# Substitutions in an antibody Fv against ribosomal protein bS6

The target is small ribosomal subunit protein bS6 from Campylobacter jejuni.

Target sequence: MKHYEVLFILKPTLTEEEVNTKLEFVKEVLTKNSAEIETVVPMGTRKLAYKIKKYERGTYFVIYFKAPTNLIAELERVLRITEEVIRFLIVKYENKKEIAAWEKLSHGIKQSKKEIKPLDAPEIQ

Starting Fv, numbered sequentially along each chain: VH: QVQLVQSGAEVKKPGASVKVSCKAFGYYIRYNTIHWVRQAPGQGLEWVGWIDVIFDDTKYAQKFQGRVTMTRDTSISTAYMELSRLRSDDTAVYYCARTGLTPDHHALDVWGQGTMVTVSS VL: DIQMTQSPSSVSASVGDRVTIACRASQDISNDLNWYQQRPGKAPQLLIYAADNLESGVPSRFSGSGSGTDFTLTINSLQPEDFATYYCQQDYDHRYTFGGGTKLEIK

The predicted pose of the binder on its target:
């Protein structure tokens, strides 16, 4: 079991129900393939740094999870063919320093905020 | 509370390279675009480029294309700008700055203190 | 690239004056225009984003207006701490550009 993060961006035109359906679909791909979801971080709809597939905004999610390495190819394949996903990135955390960062990121993000928007990270020191 | 702290001043010869660091405190840099902006002595602000920290995407001003590289190390909340083949007209203060965290604007709401890079023969 | 032209390049004014600084874009940039203040020897600070929104902590004597190509920063009742250089900057395009700056000197 290795430590991973997936960030994916959904079309900004989706309704809340459609966003939730797509989020649950991605979570199911993970759990169906023996992943252990640690944290789901909704980051809200944000202006993109540059236009992607004609969109200037996107709805961001980050999922921190542990999984066997062979899941990653399937996750990549599914995200690539999912029309509602305009962009994604999968990051592997391997050495002790990276895994410590993964632990801080996955456990340091609170969901007590009332709205989906970018979260300030905990103070680094 | 939220702060960007840059590495110290550098003195370089023409033809050398310089790498300036920008470390985030009070938040994780991961969720931002970090911009680099320079200012020659007595001159205005000049945009150098940005790095989208989470996707590792970059965009550079045309005049720096091929000479600048922007990178990051999210594990230590740090962004970097490296400028190569330095010329005397690269002498400037180099600032890092982040985009705002609210979804409605991309203004540069937090700036580092600046790093003086002096290029002299 | 989108060219940003500021005017005037410098202005001298007295405490209490009203000062207006103009910024013009070479194309329509909607309201994607920001204003920054830079005091001597300091990093720039964000004053106004999206043409007319004051950043948190900025005194209400500062205001921004405009859309499209023509934008204005106004300082009502100028204070001694307001002498600085002011920059406009567009974030409409992925390649940001700054205006040339306006130096505000207190007489």
């Amino acid at each position: 079991m290795k430590h991973y993060e997936v960030l994916f961006i959904l079309k900004p035109t989706l309704t809340e129900e459609e966003v939730n359906t797509k989020l649950e679909f991605v979570k199911e791909v993970l759990t169906k393939n023996s992943a252990e979801i640690e944290t789901v971080v909704p980051m809200g709809t944000r202006k993109l740094a540059y236009k992607i597939k004609k969109y200037e905004r996107g709805t961001y999610f980050v999922i921190y999870f542990k999984a066997p390495t062979n899941l990653i190819a399937e996750l990549e394949r599914v995200l690539r063919i999912t029309e509602e996903v305009i962009r994604f990135l999968i990051v592997k955390y391997e050495n002790k320093k990276e895994i410590a960062a993964w632990e801080k990121l996955s456990h340091g993000i609170k969901q007590s905020k009332k709205e989906i928007k970018p979260l300030d990270a905990p103070e680094i020191q | 509370q939220v702060q960007l702290v840059q590495s110290g001043a550098e003195v370089k010869k023409p033809g050398a390279s310089v790498k300036v660091s920008c470390k985030a405190f009070g938040y994780y840099i991961r969720y931002n675009t970090i911009h680099w902006v320079r200012q020659a002595p007595g001159q205005g602000l000049e945009w150098v480029g940005w790095i989208d920290v989470i996707f590792d995407d970059t965009k550079y001003a045309q005049k720096f294309q091929g000479r600048v590289t922007m990178t990051r190390d999210t594990s230590i909340s740090t962004a970097y700008m490296e400028l190569s083949r330095l010329r005397s007209d690269d002498t400037a203060v180099y600032y890092c700055a982040r985009t705002g965290l609210t979804p409605d604007h991309h203004a540069l709401d937090v700036w580092g203190q600046g790093t003086m890079v002096t290029v002299s023969s | 690239d989108i060219q940003m032209t500021q005017s005037p390049s410098s202005v001298s004014a007295s405490v209490g004056d009203r000062v207006t600084i103009a910024c013009r874009a070479s194309q329509d940039i909607s309201n994607d225009l920001n204003w920054y203040q830079q005091r001597p020897g300091k990093a720039p600070q964000l004053l106004i984003y999206a043409a007319d929104n004051l950043e948190s902590g900025v005194p209400s004597r500062f205001s921004g207006s405009g859309s499209g190509t023509d934008f204005t920063l106004t300082i009502n009742s100028l204070q001694p701490e307001d002498f600085a250089t002011y920059y406009c900057q567009q974030d409409y395009d992925h390649r940001y550009t700054f205006g040339g700056g306006t130096k505000l000197e207190i007489k």

All structures and all gains or losses in binding described here are computed predictions, and none has been checked by experiment.

Round 1. The substitutions are VH aspartate 57 to glutamate (CDR-H2), VH aspartate 104 to tyrosine (CDR-H3) and VL histidine 94 to glutamate (CDR-L3). The set is disfavored by the calculation. Neither this variant nor the starting Fv can be placed reliably on the target, so contacts offer no explanation. The starting Fv remains the running best.

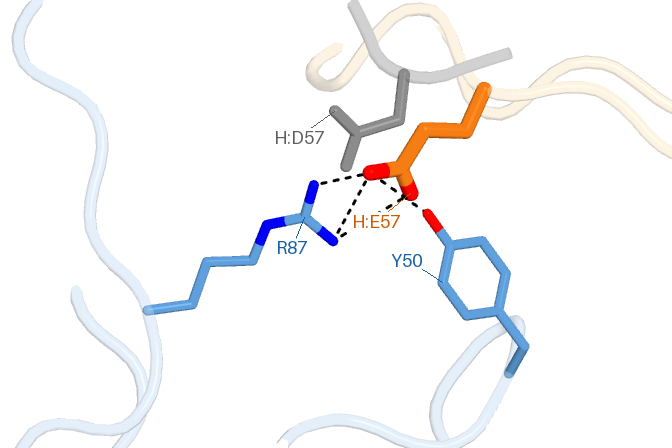
VH aspartate 57 to glutamate near target Tyr50 and Arg87, with the old side chain gray, the new one orange and target residues blue. Throughout, dashed lines are the polar contacts of just the one model drawn; a bond that most other predictions lack is treated as absent in the text.

Round 2. VH isoleucine 54 to lysine and phenylalanine 55 to glutamine (CDR-H2) accompany VH histidine 106 to isoleucine (CDR-H3) and VL histidine 94 to methionine. The combination is computed to be unfavorable and is dropped. CDR-H2 becomes more polar, but with the binding mode still uncertain, no cause can be assigned.

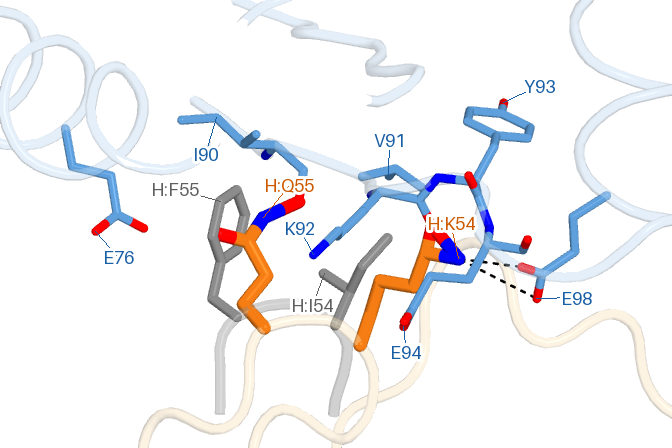
VH phenylalanine 55 to glutamine and isoleucine 54 to lysine near target Val91, Lys92 and Tyr93, with the old binder overlaid on the new pose.

Round 3. VH aspartate 52 to leucine and aspartate 57 to glutamate (CDR-H2), with histidine 105 to serine (CDR-H3), are favored by the calculation and enter the running best. A defined complex emerges. VH Glu57 forms a salt bridge with target Arg87 and lies against target Tyr50, to which it hydrogen-bonds. VH Leu52 grazes target Ala49 and Arg87, while VH Ser105 has no lasting partner. An acid beside a nonpolar residue plausibly suits this mixed patch, though no substitution is isolated.

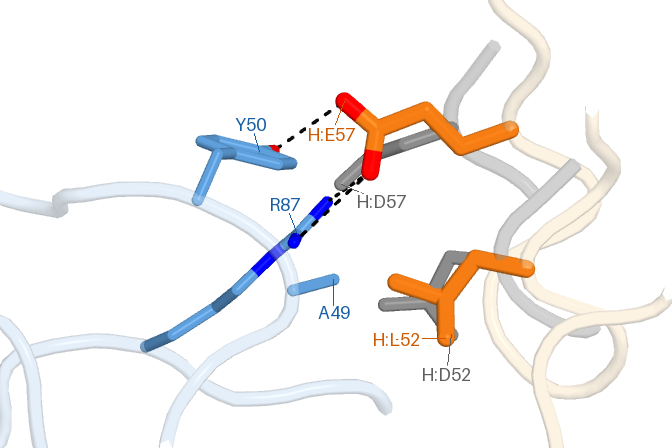
VH aspartate 57 to glutamate and aspartate 52 to leucine, with target Ala49, Tyr50 and Arg87.

Round 4. VH tyrosine 27 to isoleucine (CDR-H1), leucine 52 to glutamine and phenylalanine 55 to valine are computed to be strongly unfavorable. In the running best, which stands, VH Tyr27 rests on target Leu105, and VH Phe55 covers Leu7, Arg87 and Leu89 on the target's strands. The variant has no reliable placement, perhaps because smaller side chains cannot replace those rings.

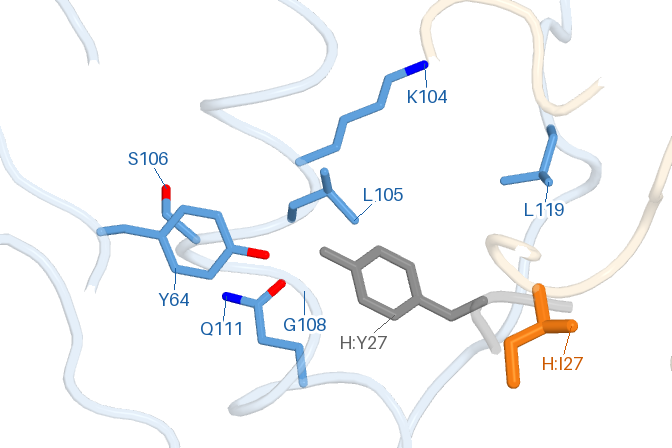
VH tyrosine 27 to isoleucine, with target Tyr64, Lys104 and Leu105.

Round 5. VH aspartate 56 to asparagine (CDR-H2), glutamate 57 to aspartate and serine 105 to threonine are disfavored by the calculation and discarded. VH Asp57 keeps the glutamate's partners, Asn56 makes no stable contact, and Thr105 brushes target Lys47. The Fv shifts, however, gaining contacts near the target's C-terminus while losing the salt bridge from VL Asp91 to target Lys47 and the contact of VH Pro103 with target Arg46. That exchange may account for the result.

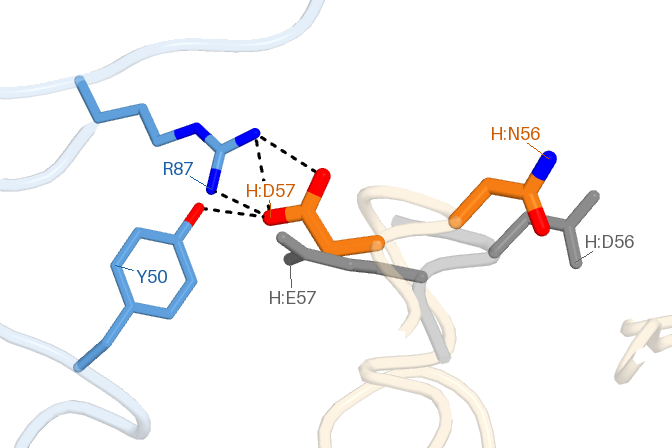
VH glutamate 57 to aspartate and aspartate 56 to asparagine, with target Tyr50 and Arg87.

Round 6. This round combines VH phenylalanine 55 to leucine, serine 105 to threonine and histidine 106 to asparagine. The calculation strongly disfavors the set, and the running best is unchanged. The complex becomes ill defined. Either of two anchors could be responsible: VH Phe55 on the target's leucines, or VH His106, which lies against target Lys47 and Leu48 and hydrogen-bonds to their backbone.

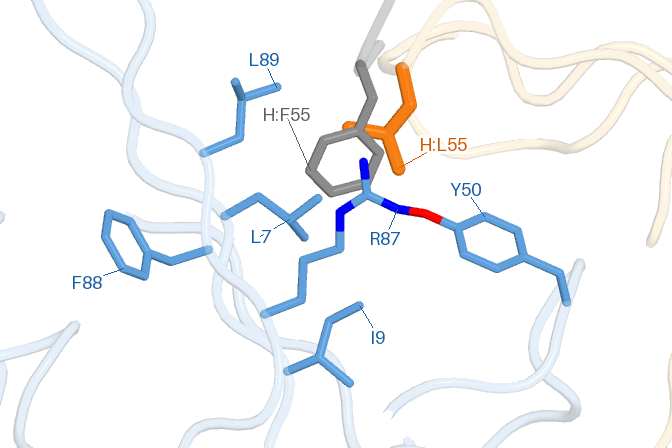
VH phenylalanine 55 to leucine, with target Leu7, Ile9, Arg87 and Leu89.

Round 7. VH histidine 106 to asparagine, made alone, is computed to be favorable and is kept. In a shifted pose, the smaller amide still contacts target Lys47 and bonds to the backbone of target Leu48. No added contact explains the gain. Since Asn106 is acceptable, and VH Thr105 allows a defined complex in round 5, the loss of VH Phe55 becomes the likeliest cause of the round 6 result.

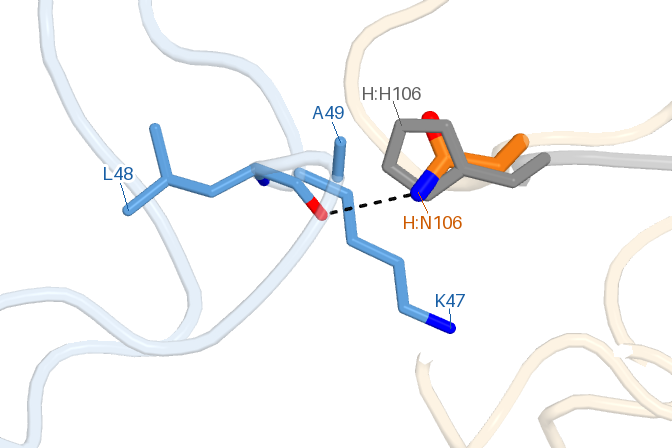
VH histidine 106 to asparagine, with target Lys47, Leu48 and Ala49.

Round 8. VH isoleucine 54 to proline, threonine 99 to serine (CDR-H3) and aspartate 104 to tyrosine join VL histidine 94 to glutamate. Favored by the calculation, all four are carried forward. VH Pro54 keeps target Leu7 but releases Leu89, and VH Tyr104 trades a salt bridge with target Arg57 for a glancing contact with Lys47. VH Ser99 and VL Glu94 alter little locally. The benefit may lie in repositioning: VH Leu52 settles onto target Ala49, the backbone of VH Tyr31 bonds to target Arg46, and VH Thr102 replaces Pro103 as backbone partner of target Lys47. Tyr104 and Glu94 also belong to the disfavored set of round 1, so a group's result need not apply to each member.

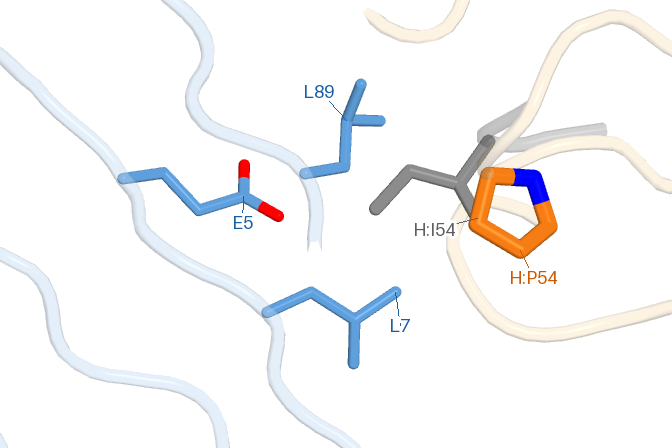
VH isoleucine 54 to proline, with target Glu5, Leu7 and Leu89.

Round 9. VH tyrosine 27 to isoleucine, VH aspartate 109 to histidine (CDR-H3) and VL glutamate 94 to asparagine are computed to be unfavorable and are not kept. The Fv moves so that VH Ile27, Asn32 and Arg98 engage target Asp120. Meanwhile VH Arg30 loses its hydrogen bond to target Tyr93, and VH Tyr31 its bonds to target Glu5 and Arg46. Contact with the target's tail appears not to compensate.

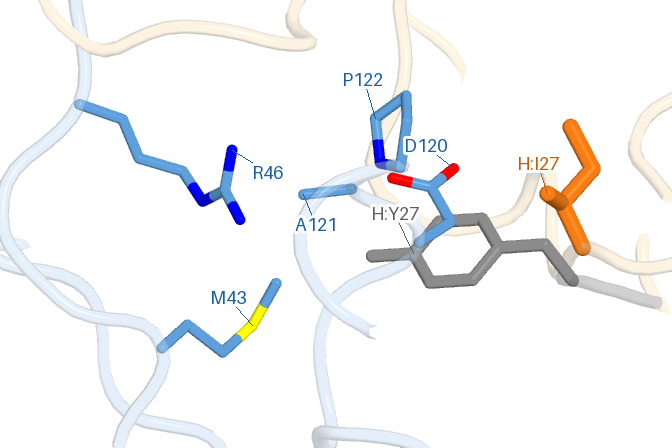
VH tyrosine 27 to isoleucine, with target Arg46 and Asp120.

Round 10. With VH leucine 52 to tyrosine, phenylalanine 55 to glutamine and asparagine 106 to leucine, the design is strongly disfavored by the calculation and set aside. No dependable pose remains. Tyrosine may crowd target Ala49, glutamine is a polar replacement for a ring on a nonpolar patch, and a leucine side chain cannot bond to the backbone of target Leu48. Any of these could contribute.

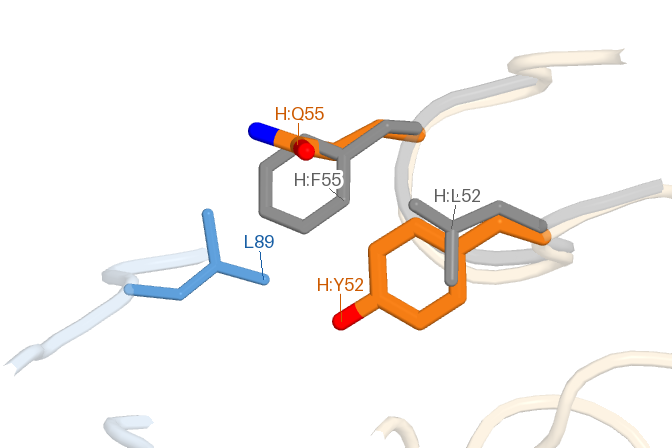
VH phenylalanine 55 to glutamine and leucine 52 to tyrosine near target Leu89, with the old binder overlaid on the new pose.

Round 11. VH tyrosine 31 to lysine (CDR-H1), glutamate 57 to isoleucine and tyrosine 104 to phenylalanine are computed to be highly unfavorable, leaving the running best in place. There, VH Tyr31 sits against target Glu5, Met43 and Val62 and hydrogen-bonds to Glu5 and Tyr64. Lysine is unlikely to reproduce this fit of ring and hydroxyl, and VH Ile57 has no charge to pair with target Arg87. Either loss could explain why the variant's placement becomes uncertain.

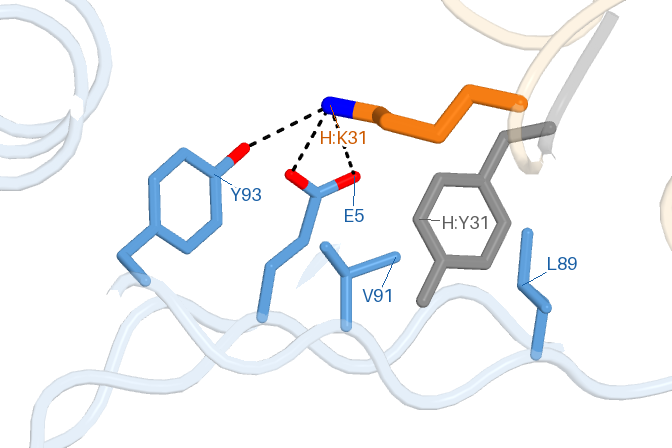
VH tyrosine 31 to lysine near target Glu5, Leu89, Val91 and Tyr93, with the old binder overlaid on the new pose.

Round 12. The substitutions are VH tyrosine 28 to valine and arginine 30 to methionine (CDR-H1), with threonine 102 to asparagine (CDR-H3). The calculation disfavors them, and none is retained. As the Fv shifts, VH Met30 takes over target Leu105 from position 28, but the arginine's salt bridge to target Glu5 and hydrogen bond to Tyr93 disappear. VH Asn102 preserves the backbone bond to target Lys47, which suggests that the cost lies in CDR-H1.

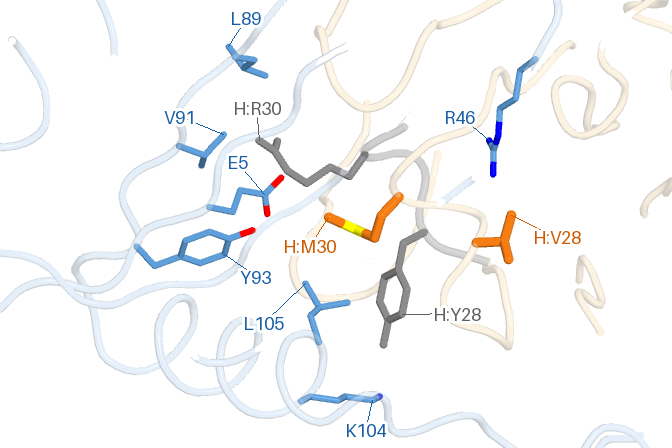
VH arginine 30 to methionine and tyrosine 28 to valine, with target Glu5, Arg46, Tyr93 and Leu105.

Round 13. On its own, VH phenylalanine 55 to lysine is computed to be strongly unfavorable, so phenylalanine stays. Its ring spans target Leu7, Ile9, Arg87 and Leu89, whereas the lysine variant finds no convincing pose. A flexible, positive side chain is presumably a poor match for nonpolar residues bordered by an arginine. Here the effect belongs to position 55 alone.

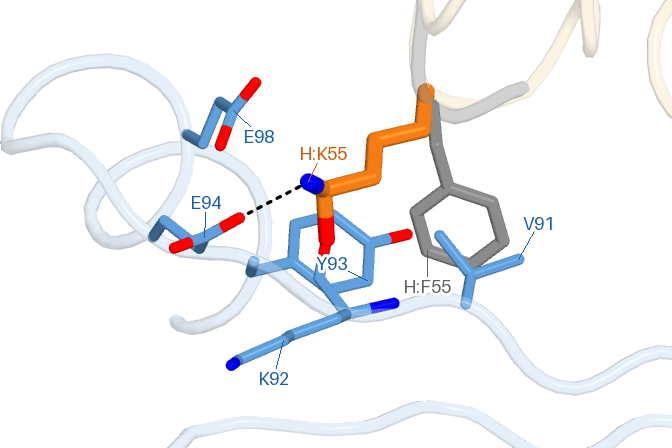
VH phenylalanine 55 to lysine near target Tyr93, Glu94 and Glu98, with the old binder overlaid on the new pose.

Round 14. VH tyrosine 28 to asparagine, leucine 52 to aspartate and threonine 102 to serine are disfavored by the calculation and dropped. VH Ser102 maintains the backbone bond to target Lys47, but the new residues at 28 and 52 give up target Leu105 and Ala49. In the shifted complex, VH Arg30 and Tyr31 gain other packing partners while losing their hydrogen bonds to target Tyr93 and Glu5, apparently a poor trade.

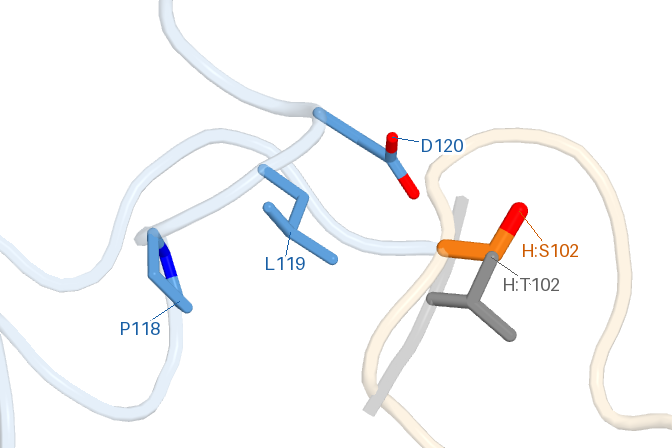
VH threonine 102 to serine, with target Pro118, Leu119 and Asp120.

Round 15. VH arginine 30 to lysine, phenylalanine 55 to glutamine and leucine 101 to methionine (CDR-H3) come next. They are computed to be very unfavorable, and the running best holds. The variant cannot be positioned with confidence. Lysine conserves the charge facing target Glu5, and VH Leu101 only skims target Arg46, so the missing ring is the leading suspect, although it is not isolated.

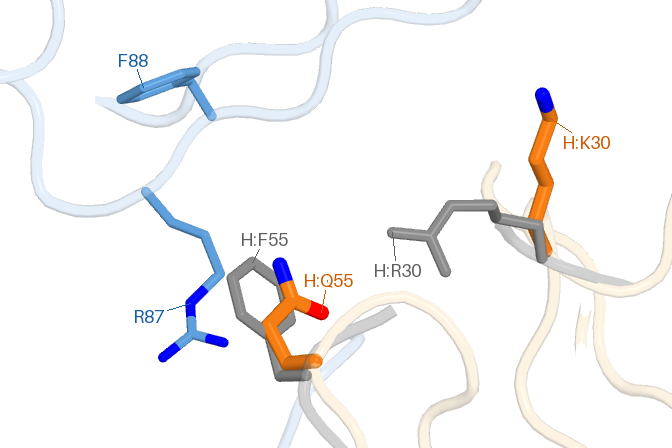
VH phenylalanine 55 to glutamine and arginine 30 to lysine near target Arg87 and Phe88, with the old binder overlaid on the new pose.

Round 16. VH asparagine 32 to threonine (CDR-H1), VH aspartate 56 to glycine and VL aspartate 91 to glutamate (CDR-L3) are strongly favored by the calculation and join the running best. The contacts do not explain so large a gain. Neither new VH residue steadily touches the target, and VL Glu91 retains the salt bridge to target Lys47. The longer acid may reach that lysine more easily, or glycine may relax CDR-H2.

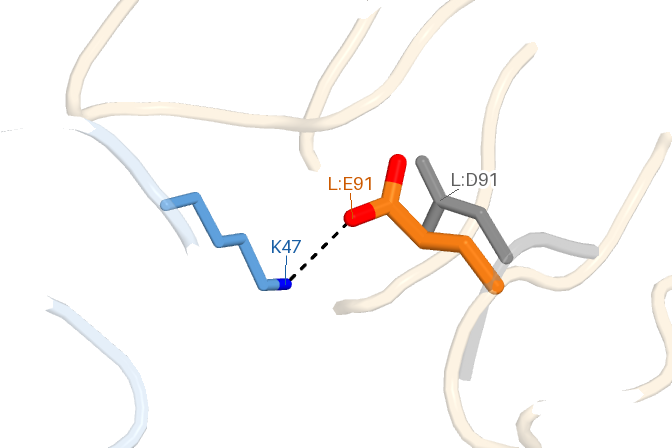
VL aspartate 91 to glutamate, with target Lys47.

Round 17. VH tyrosine 28 to asparagine accompanies two reversions, VH tyrosine 104 to aspartate and VL glutamate 91 to aspartate. Computed to be strongly unfavorable, the set is discarded. The local contacts look reasonable: VH Asn28 meets target Leu105, VH Asp104 pairs with target Arg57, and VL Asp91 with target Lys47. The penalty may come from a shift that separates VH Tyr31 from target Glu5 and VH framework Asp73 from target Lys97, or from losing the light contacts of VH Tyr104 with the target's tail.

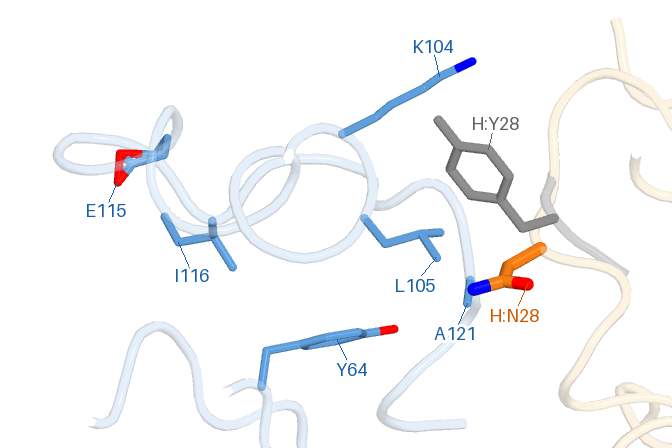
VH tyrosine 28 to asparagine, with target Lys104, Leu105 and Ala121.

Round 18. VH tyrosine 28 to threonine, leucine 52 to aspartate and leucine 101 to glutamine are combined with VL tyrosine 96 to phenylalanine (CDR-L3). The calculation disfavors this variant, and it is not adopted. VH Thr28 still reaches target Leu105, while VH Gln101 and VL Phe96 make little or no contact. VH Asp52 leaves target Ala49 and hydrogen-bonds to Tyr50, as VH Glu57 loses its own bond to that tyrosine. The acids may be competing for a partner.

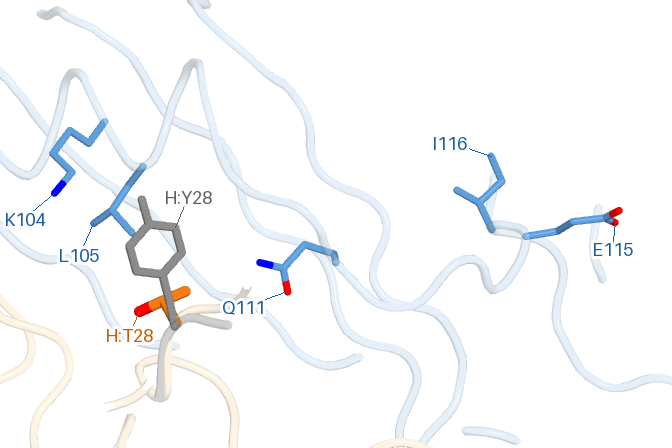
VH tyrosine 28 to threonine, with target Lys104, Leu105 and Gln111.

Round 19. VL glutamate 94 to isoleucine is computed to be slightly unfavorable, and glutamate is retained. Both side chains lie against target Tyr50, so the small difference may arise elsewhere. Despite new hydrogen bonds to target Ile109 and Gln111, the Fv loses the contacts of VH Tyr31 with target Glu5 and VH Trp50 with target Ala49.

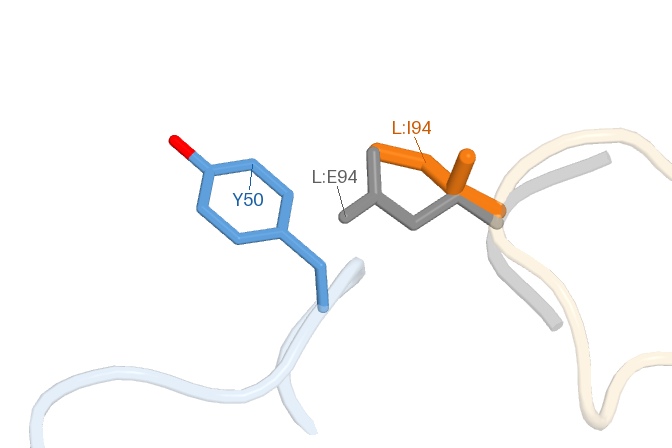
VL glutamate 94 to isoleucine, with target Tyr50.

The overall best is the design from round 16, which the calculation strongly favors over the start and places confidently on the target. It carries VH Thr32, Leu52, Pro54, Gly56, Glu57, Ser99, Tyr104, Ser105 and Asn106, with VL Glu91 and Glu94.

Final Fv: VH: QVQLVQSGAEVKKPGASVKVSCKAFGYYIRYTTIHWVRQAPGQGLEWVGWILVPFGETKYAQKFQGRVTMTRDTSISTAYMELSRLRSDDTAVYYCARSGLTPYSNALDVWGQGTMVTVSS VL: DIQMTQSPSSVSASVGDRVTIACRASQDISNDLNWYQQRPGKAPQLLIYAADNLESGVPSRFSGSGSGTDFTLTINSLQPEDFATYYCQQEYDERYTFGGGTKLEIK

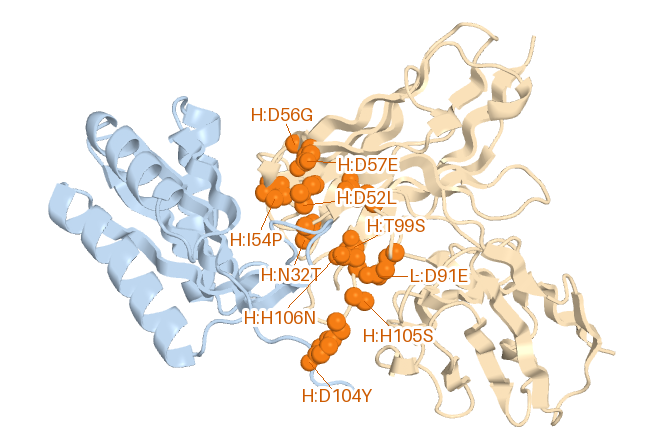
The whole final complex, with the target pale blue, the binder pale orange and side chains that differ from the start as orange spheres.

Against this target, the predictions most consistently favor phenylalanine at VH 55, covering target Leu7, Ile9, Arg87 and Leu89. Every variant with valine, leucine, glutamine or lysine there lacks a reliable pose, though only lysine is tested alone. Nearby, the favored design has nonpolar VH Leu52 and Pro54 on target Ala49 and Leu7, and an acid at VH 57 for target Tyr50 and Arg87.

In CDR-H1, the predictions favor VH Tyr28 against target Leu105, with VH Arg30 and Tyr31 supplying charge, hydrogen bonds and a ring around target Glu5, Tyr64 and Tyr93. At target Lys47 they favor acids, VL Asp32 and Glu91, while the backbone of VH Thr102 and the small amide of VH Asn106 bond to the target backbone at Lys47 and Leu48. Most of these preferences are inferred from grouped substitutions.

The predictions argue against removing the rings at VH 31 and 55, placing an acid at VH 52, or gaining contacts on the target's C-terminal tail at the expense of those around Glu5. Above all, they favor designs that engage the target's nonpolar strand patch, Glu5 and Lys47 together.